Biochemist: One residue stands out on this target, a DUF1840 domain-containing protein from Burkholderiaceae: an arginine that is the only helical residue in the binding site. Everything else there lies on strands or loops. Here are the chains, numbered sequentially as shown, not by an antibody scheme.

Target sequence: MFTRVIEKEPIMLITFQSTASPDVVMLRDLAQYLLGLVGKRLGERGVIRRDELPGAIGRLEAAISEDVTAQAALEALHRSPGNQRESNHGLSQRAWPFLDMMREARKSDADIIWGL

Starting VH and VL: VH: EVQLVESGGGLVQPGGSLRLSCAASGLTLSDYQMRWVRQAPGKGLEWVSLITSDGSTGYADSVKGRFIISRHNSKNILYLQMNSLRAEDTAVYFCARAGGSGAIGVWGQGTAVTVSA VL: DIQLTQSPSFLSASVGDRVTITCRASQGIRGFLAWYQQKPGRAPKLLIYAAAILQSGVPSRFSGSGSGTVFTLTISSLQPEDFATYYCQQNLKKPGTFGQGTKLEIK

Predicted starting complex, target first:
């Protein structure tokens, strides 16, 4: 028997905040994935401190590069005219707002926070 | 261990000048946003000035044009030059290190400044 | 400038009590609020930053909540060492303004 309680449903959107930039909002699953790439867990709340940002940026950039390489190789093997539109949903496109936020936060010596 | 130790406070007449120093150990000042915060006797906390890691400065309106924040990187000392002092500048002055969220996790013990005839 | 108003300004409570202090900002500050404890003759001590993140070494009986313009600090079971003055500070815009303080005294 399924018990339906509104407070038990997961939060679907995660908002990342920094004094260096506007908020970045994304689905919980994407947030959990991106934070995992940079060595963080989503949790109820958290922070990427300013001194952690260089490493976090490097890890996300590396993951994007690996994903782009794999996508390019797959596209080269399965190339068809007019069928390229699905490759635009790779990690680079989905991660860009978060990566941009991290880069701006690094420039300003700011933290990134979530889970308020 | 990270420490901030202020010095240079004292008694000074209105219109006089004073330079506060903050010696840092366990951290490199130029890596952090540093601040001066003051507290008048029996009153709350008031920010005074800041200097960012890249050297940009900011001041409370009440001290603009009279106070100058600076640092000496090789000595690892933060300064506050206070000119044209007024009675309302009487306070304990704290040296402080801000984190990336702007909150102040490291405070000095404070140095007292009294401006009185 | 962003004004912060704390309520109450003065609070009398007993050991073991649950206490709540409120900080109201004159405009939205998102989640960029910090809480400090200060005892007489001492420097302030950071308790909570980013509205709700507990500073390392601070007891778990302290918690913070809120976003936007209204924020709370809660002490779940007051201890003798918690009698002090508490300040909030907004960190969204320079200058990082402080609330006027809340003095918490033993009943």
């Amino acid at each position: 028997m399924f018990t339906r309680v509104i407070e038990k449903e997961p939060i679907m959107l995660i908002t990342f905040q920094s004094t260096a930039s506007p908020d970045v909002v994304m689905l919980r699953d994407l947030a959990q994935y991106l934070l995992g790439l940079v060595g963080k867990r989503l949790g109820e709340r958290g922070v990427i401190r300013r001194d952690e940002l260089p490493g976090a940026i490097g890890r996300l950039e590396a993951a994007i590069s690996e994903d782009v390489t794999a996508q390019a190789a797959l596209e080269a093997l399965h190339r068809s005219p007019g069928n390229q539109r699905e490759s635009n949903h790779g990690l680079s496109q989905r991660a860009w707002p978060f990566l941009d936020m991290m880069r701006e936060a690094r420039k300003s010596d700011a933290d990134i926070i979530w889970g308020l | 261990e990270v420490q901030l130790v202020e010095s240079g406070g004292g008694l000074v007449q209105p219109g006089g000048s004073l330079r506060l120093s903050c010696a840092a150990s366990g951290l490199t000042l130029s890596d952090y946003q540093m601040r001066w915060v003051r507290q008048a006797p029996g009153k709350g906390l008031e920010w005074v000035s800041l200097i960012t890691s890249d050297g940009s400065t900011g001041y409370a309106d009440s001290v603009k044009g009279r106070f100058i924040i600076s640092r000496h990187n090789s000595k690892n000392i933060l300064y506050l030059q206070m000119n044209s002092l007024r009675a309302e500048d009487t306070a304990v002055y704290f040296c402080a290190r801000a984190g990336g969220s702007g909150a102040i996790g490291v405070w000095g013990q404070g140095t007292a400044v009294t401006v009185s005839a | 400038d962003i004004q912060l108003t704390q309520s109450p300004s003065f609070l009398s409570a007993s050991v073991g009590d649950r206490v709540t202090i409120t900080c109201r900002a004159s405009q939205g500050i998102r989640g960029f609020l910090a809480w400090y404890q200060q005892k007489p003759g001492r420097a302030p001590k950071l308790l909570i930053y980013a509205a709700a993140i507990l500073q390392s070494g601070v007891p778990s009986r302290f918690s913070g909540s809120g976003s936007g313009t209204v924020f709370t600090l809660t002490i779940s079971s007051l201890q003798p060492e918690d009698f002090a003055t508490y300040y909030c500070q907004q960190n969204l815009k320079k200058p990082g303004t402080f609330g006027q303080g809340t003095k918490l005294e033993i009943k």

Structural biologist: That arginine is target Arg50. It is positively charged, with a long side chain that an aromatic ring can stack against. In the starting model, VH Tyr32 packs on it and the backbone of VH Asp31 hydrogen-bonds to it. Nearby lie two target acids, Asp109 and Asp111. VL covers the other side, around target Gln17 to Asp23, Arg45 to Val47 and Ile113. Keep in mind that both the complexes and the verdicts on binding come from structure prediction and the confidence attached to it; nothing here was measured.

Biochemist: The first trial pairs VH Gly100→Lys, in CDR-H3, with VL Gly31→Ser, in CDR-L1. How would you classify the effect on binding to the target: increased, decreased or unchanged?

Structural biologist: Decreased, and by a large margin, in the prediction. The starting design remains the best design so far. VH Gly100 makes a backbone-to-backbone hydrogen bond with target Asp111, while VL Gly31 only grazes target Gln17, Ile113 and Leu116. The variant has no reliably modelled pose, so its new contacts can't be read. Lysine's charge should suit the nearby acids, so its bulk is the likelier problem, though the serine could share the blame.

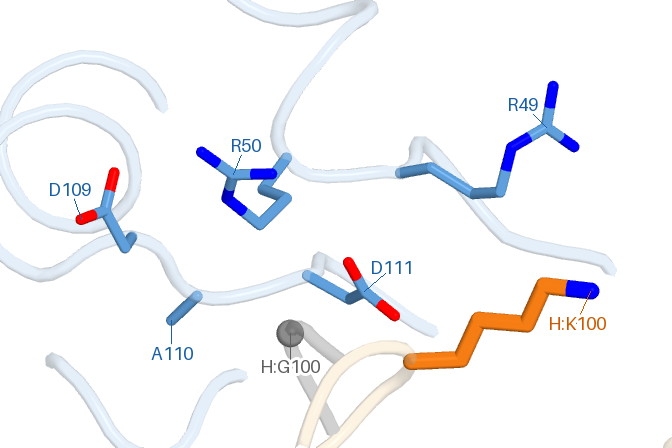
VH Gly100→Lys laid onto the earlier design's pose, with the old side chain gray, the new one orange, and target Arg49, Arg50, Asp109, Ala110 and Asp111 blue. Only one of the repeated predictions is pictured each time, with dashes for its possible hydrogen bonds; the description keeps to bonds found in a majority of the models.

Biochemist: Next come VH Ser53→Asn, in CDR-H2, and VL Phe32→Gln, in CDR-L1. Should this variant be considered a downgrade from the best design so far?

Structural biologist: Yes, a steep downgrade by the prediction, so neither substitution is kept. VH Ser53 hydrogen-bonds to target Asp109, and VL Phe32 packs across target Gln17, Ser18, Thr19 and Ile113. Again the model gives no trustworthy placement. Glutamine gives up an aromatic, greasy surface, which may be the larger loss, but the trial doesn't separate the two.

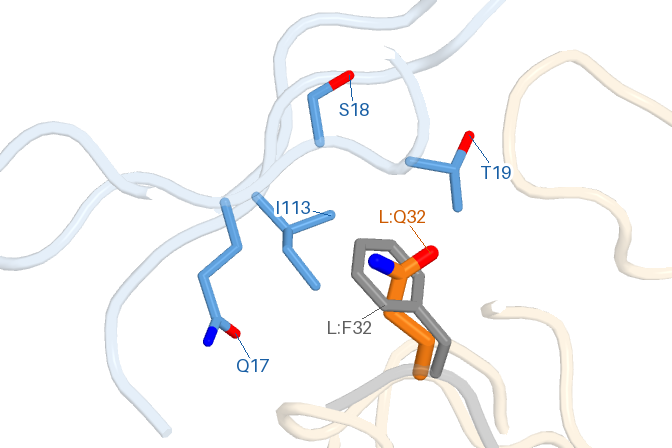
VL Phe32→Gln laid onto the earlier design's pose, beside target Gln17, Ser18, Thr19 and Ile113.

Biochemist: The third trial returns to VH position 53 with Ser53→Lys and adds VL Ile53→Leu, in CDR-L2. How should it be ranked against the best design so far?

Structural biologist: Above it, as modelled, and both substitutions are carried forward. VH Lys53 replaces serine's hydrogen bond with a salt bridge to target Asp109, although it also sits near the like-charged target Arg50. VL Ile53 packs only on target Val47; Leu53 packs on target Arg45, Gly46 and Val47. The new charge pairing and the wider nonpolar contact could each contribute.

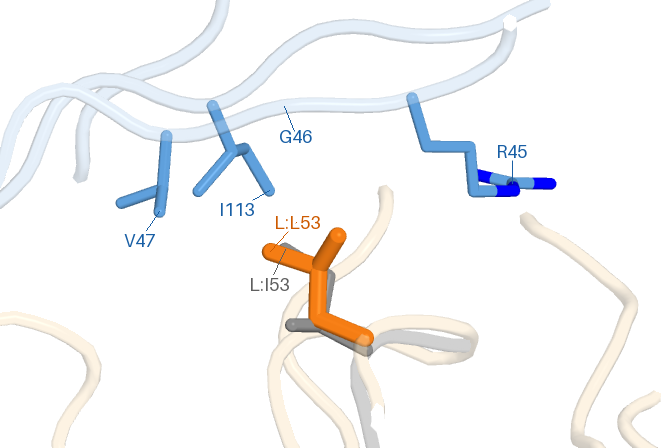
VL Ile53→Leu beside target Arg45, Gly46, Val47 and Ile113.

Biochemist: Now VH Ile104→Leu, in CDR-H3, with VL Leu92→Ser, in CDR-L3. Is the result a poorer binder than the best design so far?

Structural biologist: No, it is predicted to be a better one, and it becomes the best design so far. The contacts barely say why. VH position 104 has no lasting target contact before or after, and VL Leu92 merely brushes target Thr19, a touch that Ser92 loses. Elsewhere, VL Arg30 now packs on target Gln17. Any benefit is probably indirect.

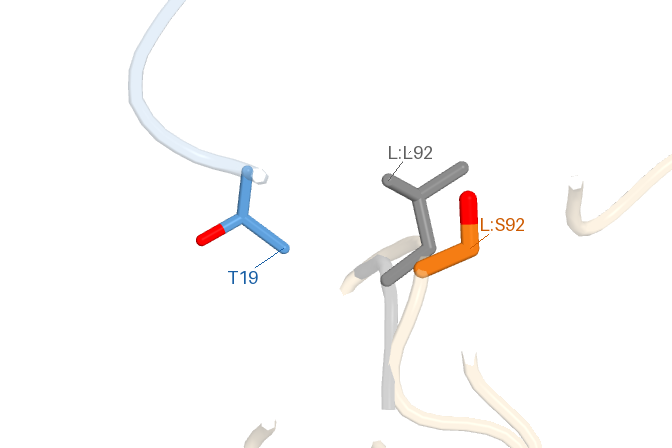
VL Leu92→Ser beside target Thr19.

Biochemist: Suppose I introduce three VL substitutions together: Arg30→Asn and Phe32→Val in CDR-L1, and Leu53→Thr in CDR-L2. What happens to binding?

Structural biologist: Binding drops sharply in the prediction, and the design from the previous trial stands. VL Arg30 packs on target Gln17, hydrogen-bonds to the backbone of target Ser18 and forms a salt bridge with target Asp23. Phe32 and Leu53 supply the broad packing already described. No dependable pose emerges for the variant. Asparagine has no positive charge for target Asp23, and valine and threonine are smaller than what they replace; the trial can't apportion the damage.

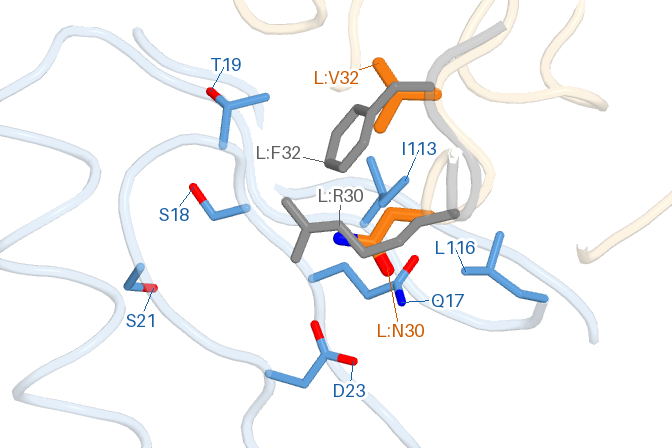
VL Arg30→Asn and Phe32→Val laid onto the earlier design's pose, beside target Gln17, Ser18, Thr19, Ser21, Asp23, Ile113 and Leu116.

Biochemist: Then VH Tyr32→Gln, in CDR-H1, with VL Gly31→Trp, in CDR-L1. Does the variant bind less or more avidly than the best design so far?

Structural biologist: Far less avidly, according to the prediction, so both are dropped. VH Gln32 exchanges tyrosine's packing on target Arg50 for a hydrogen bond. VL Gly31 gives its backbone hydrogen bond to target Gln17; Trp31 hydrogen-bonds to that residue too, and packs on target Gln17, Ser18, Ile113 and Leu116. But VL Arg30 loses its bond to the Ser18 backbone, and VL Phe32 its packing on Gln17. The large tryptophan may be disturbing its neighbors.

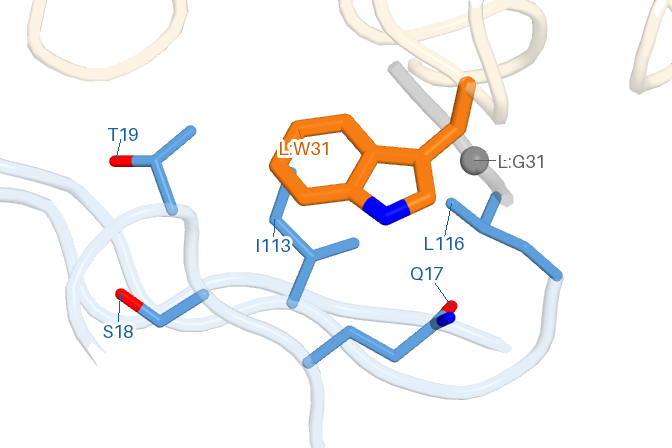
VL Gly31→Trp beside target Gln17, Ser18, Thr19, Ile113 and Leu116.

Biochemist: The seventh trial puts a different residue at that VH position, Tyr32→Trp, along with VL Ala52→Ile in CDR-L2. Is the effect on binding an increase, a decrease or no change?

Structural biologist: Essentially unchanged, as predicted, so the best design so far keeps Tyr32 and Ala52. VH Trp32 packs on target Arg50 just as tyrosine does, which fits the idea that an aromatic ring suits this arginine. VL Ala52 packs on target Arg45; Ile52 keeps that, adds a backbone hydrogen bond to it, and reaches target Gly115 and Leu116. The extra contacts bring no clear predicted gain.

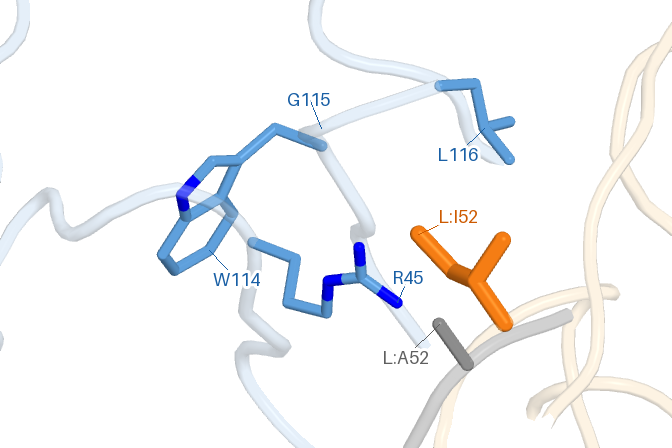
VL Ala52→Ile beside target Arg45, Trp114, Gly115 and Leu116.

Biochemist: Consider two VH substitutions, Asp31→Gln in CDR-H1 and Gly100→Leu in CDR-H3. Downgrade or not?

Structural biologist: A downgrade, and a large one in the model; the best design so far is untouched. VH Asp31 holds target Arg50 through its backbone, and VH Gly100 holds target Asp111 the same way. The variant's pose is too uncertain to interpret. Leucine, like lysine earlier, puts a sizeable side chain where glycine has none, so crowding is a reasonable guess at position 100.

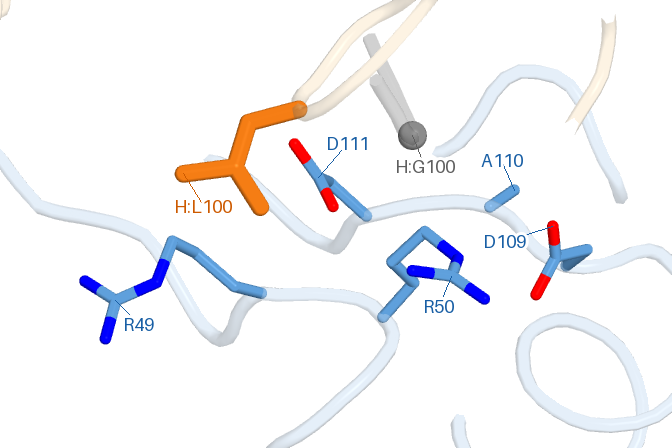
VH Gly100→Leu laid onto the earlier design's pose, beside target Arg49, Arg50, Asp109, Ala110 and Asp111.

Biochemist: In VL, take Leu53→Gly from CDR-L2 and Asn91→Glu from CDR-L3. Where does that rank?

Structural biologist: Below the best design so far, by a plain margin in the prediction, so neither is adopted. VL Leu53 packs on target Arg45, Gly46 and Val47, and Gly53 keeps no lasting contact. VL residue 91 only skims target Thr19 in either form. VH Lys53 gains some packing on target Asp109, evidently not enough to compensate. The missing leucine side chain is the likeliest cause.

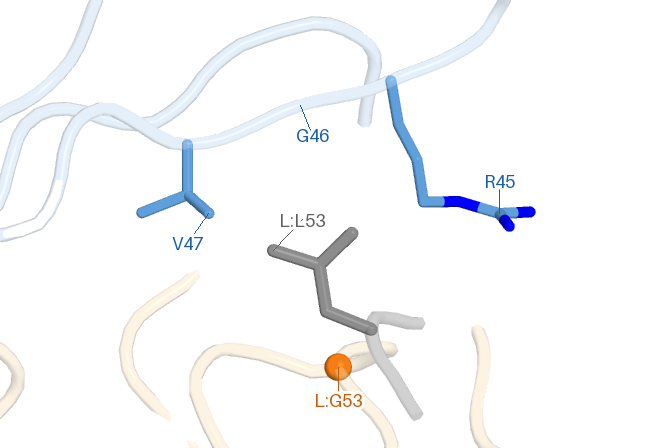
VL Leu53→Gly beside target Arg45, Gly46 and Val47.

Biochemist: The tenth trial combines VL Gly31→Ala, in CDR-L1, with VL Tyr49→Val, in the framework. Does that make a poorer binder?

Structural biologist: Yes, a plainly poorer one by prediction, and the substitutions are not kept. VL Ala31 loses glycine's backbone hydrogen bond to target Gln17 and makes only glancing contacts. VL Tyr49 lightly touches target Val47 and Arg49; Val49 doesn't hold even that. Packing by VL Arg30, Ala52 and Leu53 also thins out. Even one added methyl at position 31 may be unwelcome, but Val49 could be responsible.

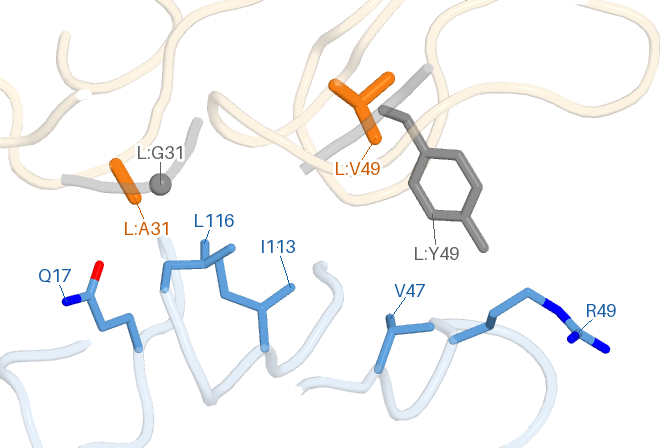
VL Gly31→Ala and Tyr49→Val beside target Gln17, Val47, Arg49, Ile113 and Leu116.

Biochemist: If I introduce VL Tyr49→Lys with VL Ala52→Gly, which way does binding go?

Structural biologist: Down, plainly, in the prediction, and the best design so far stays put. VL Lys49 loses tyrosine's light touch on target Val47 and Arg49, and Gly52 reduces alanine's packing on target Arg45 to a graze. A lysine near target Arg49 could be repelled, but this trial alone can't say which substitution costs more.

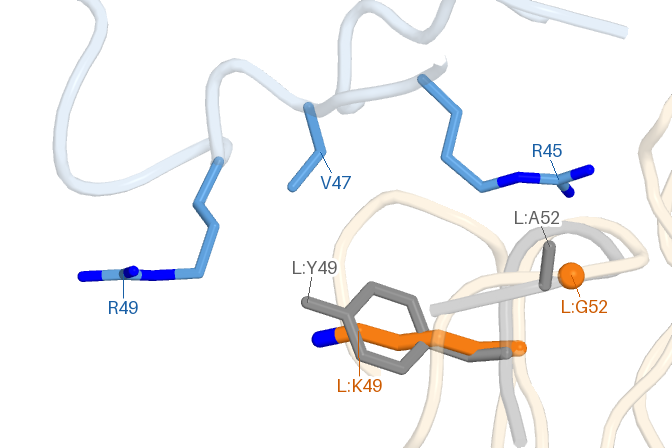
VL Ala52→Gly and Tyr49→Lys beside target Arg45, Val47 and Arg49.

Biochemist: Then VH Asp31→Tyr with VL Phe32→Arg, both in first CDR loops. More avid or less?

Structural biologist: Much less avid, the model suggests, so both are set aside. VH Asp31 contributes its backbone hydrogen bond to target Arg50, and VL Phe32 its packing on target Gln17, Ser18, Thr19 and Ile113. No credible pose survives to show the new contacts. A charged arginine is a poor substitute for a nonpolar ring against target Ile113, though Tyr31 may also do harm.

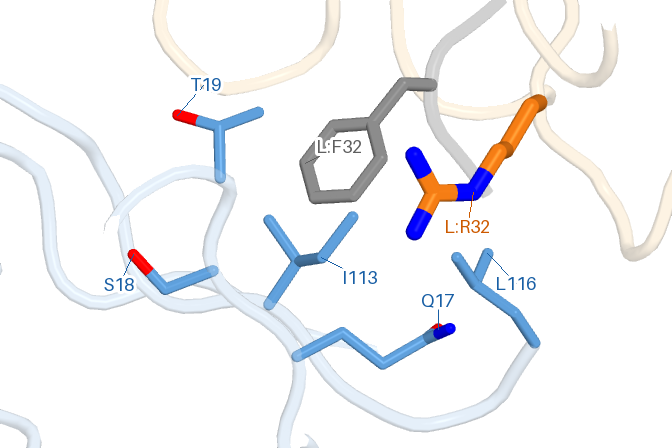
VL Phe32→Arg beside target Gln17, Ser18, Thr19, Ile113 and Leu116.

Biochemist: The thirteenth trial has three: VH Lys53→Arg, VL Ala52→Pro and VL Leu53→Tyr. What is the effect on binding?

Structural biologist: A large predicted decrease, and none of the three is retained. On paper the contacts look rich. VH Arg53 keeps the salt bridge to target Asp109 and packs on it, still near target Arg50. VL Pro52 packs on target Arg45 and Leu116. VL Tyr53 packs on target Arg45, Gly46 and Ile113 and hydrogen-bonds to the backbones of target Gly46 and Trp114, but gives up Val47. VH Ser101 also loses its backbone hydrogen bond to target Asp111. The contacts don't fully explain so large a fall.

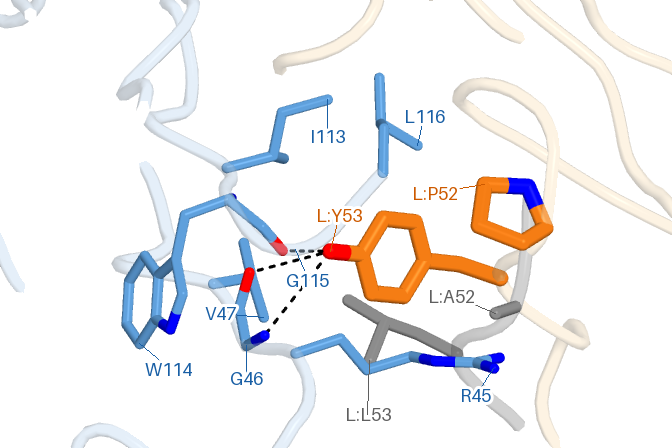
VL Leu53→Tyr and Ala52→Pro beside target Arg45, Gly46, Val47, Ile113, Trp114, Gly115 and Leu116.

Biochemist: Back to CDR-L1 with VL Arg30→Val, plus VL Ala52→Ser. Is this a downgrade?

Structural biologist: Yes, a severe one in the prediction, leaving the best design so far in place. VL Arg30 is the residue that pairs with target Asp23 and bonds to the Ser18 backbone; Ala52 packs on target Arg45. The variant can't be placed with confidence. Valine, like asparagine before it, cannot supply the positive charge, which is the simplest explanation, if not an isolated one.

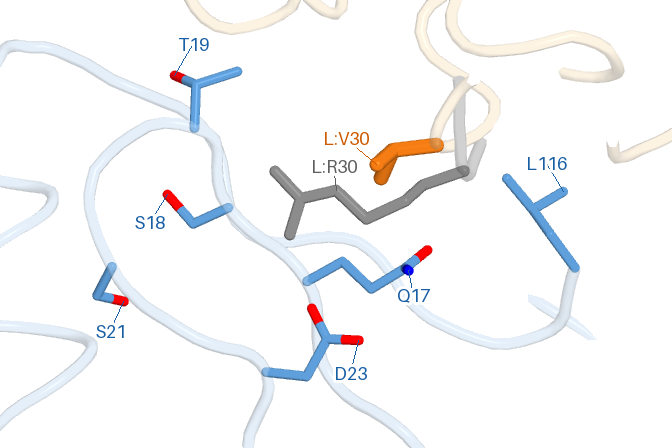
VL Arg30→Val beside target Gln17, Ser18, Thr19, Ser21, Asp23 and Leu116.

Biochemist: Now VH Lys53→Glu, VH Gly99→Phe and VL Tyr49→Arg together. Where does this variant rank?

Structural biologist: Far below the best design so far, as computed, so all three are rejected. VH Lys53 has the salt bridge to target Asp109, VH Gly99 just grazes target Arg50, and VL Tyr49 touches target Val47 and Arg49. The variant's own contacts are unreadable for want of a reliable pose. Glutamate would place a negative charge near target Asp109, a likely penalty, but the other two may add to it.

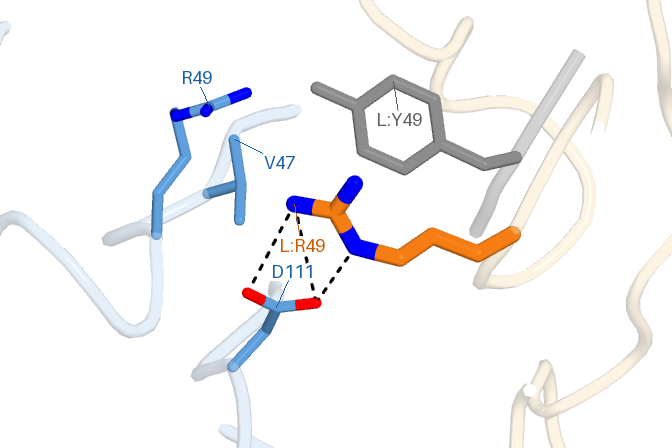
VL Tyr49→Arg beside target Val47, Arg49 and Asp111.

Biochemist: The sixteenth trial combines VH Gly99→Leu, VL Ala52→Gly and VL Gly96→Ser. Is it a poorer binder?

Structural biologist: No, a better one by prediction, and all three are carried forward. The direct contacts give little reason. VH Leu99 lightly touches target Asp111 where glycine grazed target Arg50, VL Gly52 contacts target Arg45 less than alanine does, and VL position 96 has no steady contact either way. The gain can't be assigned to any one of them.

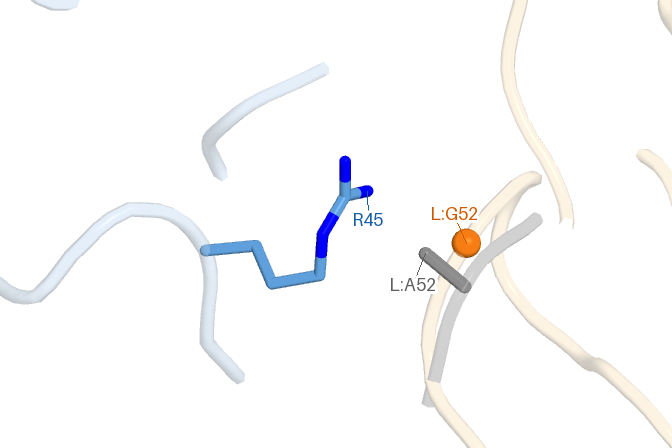
VL Ala52→Gly beside target Arg45.

Biochemist: That was the last trial. Which design finishes on top?

Structural biologist: The one from that last trial, predicted to bind far better than the start. It carries VH Ser53→Lys, Gly99→Leu and Ile104→Leu, with VL Ala52→Gly, Ile53→Leu, Leu92→Ser and Gly96→Ser.

Final VH and VL: VH: EVQLVESGGGLVQPGGSLRLSCAASGLTLSDYQMRWVRQAPGKGLEWVSLITKDGSTGYADSVKGRFIISRHNSKNILYLQMNSLRAEDTAVYFCARALGSGALGVWGQGTAVTVSA VL: DIQLTQSPSFLSASVGDRVTITCRASQGIRGFLAWYQQKPGRAPKLLIYAAGLLQSGVPSRFSGSGSGTVFTLTISSLQPEDFATYYCQQNSKKPSTFGQGTKLEIK

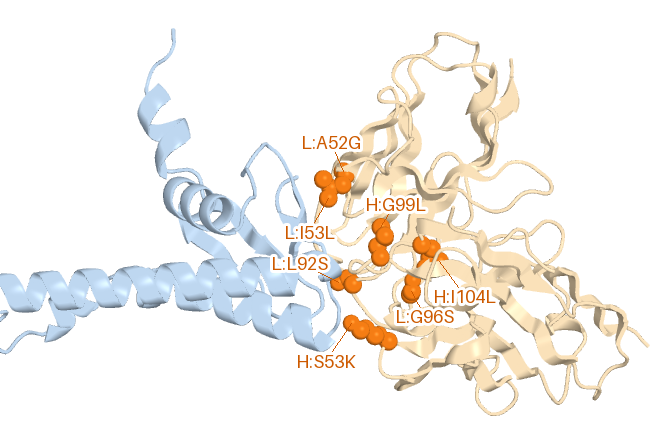
The whole final complex, with the target pale blue, the binder pale orange, and the side chains that differ from the start shown as orange spheres.

Biochemist: So what does this target want from a binder?

Structural biologist: The predictions favor an aromatic residue at VH 32 against target Arg50: tryptophan holds level with tyrosine, while the trial with glutamine falls far behind. They favor keeping VH Asp31 and Gly100, whose backbones hold target Arg50 and Asp111; every trial that replaces either does much worse, always with a partner substitution. At VH 53, lysine appears in the improved designs, though its salt bridge to target Asp109 is no longer seen in the final model. Asparagine, arginine and glutamate there all come in losing combinations.

Biochemist: And on the VL side?

Structural biologist: Keep Arg30 for target Asp23 and the Ser18 backbone, Phe32 for nonpolar packing around target Ile113, and Leu53 for target Arg45 to Val47. Gly31 is best left bare, since serine, alanine and tryptophan all accompany losses. Tyr49 also looks worth keeping, despite its light contacts. Position 52 is more forgiving: glycine appears in both a losing and a winning trial, and isoleucine in a level one. Avoid bulk at the contacting glycines, VH 100 and VL 31, and avoid losing the charge at VL 30 or the nonpolar surface at VL 32. Since most substitutions were made together, these remain preferences of the model, to be tested one at a time.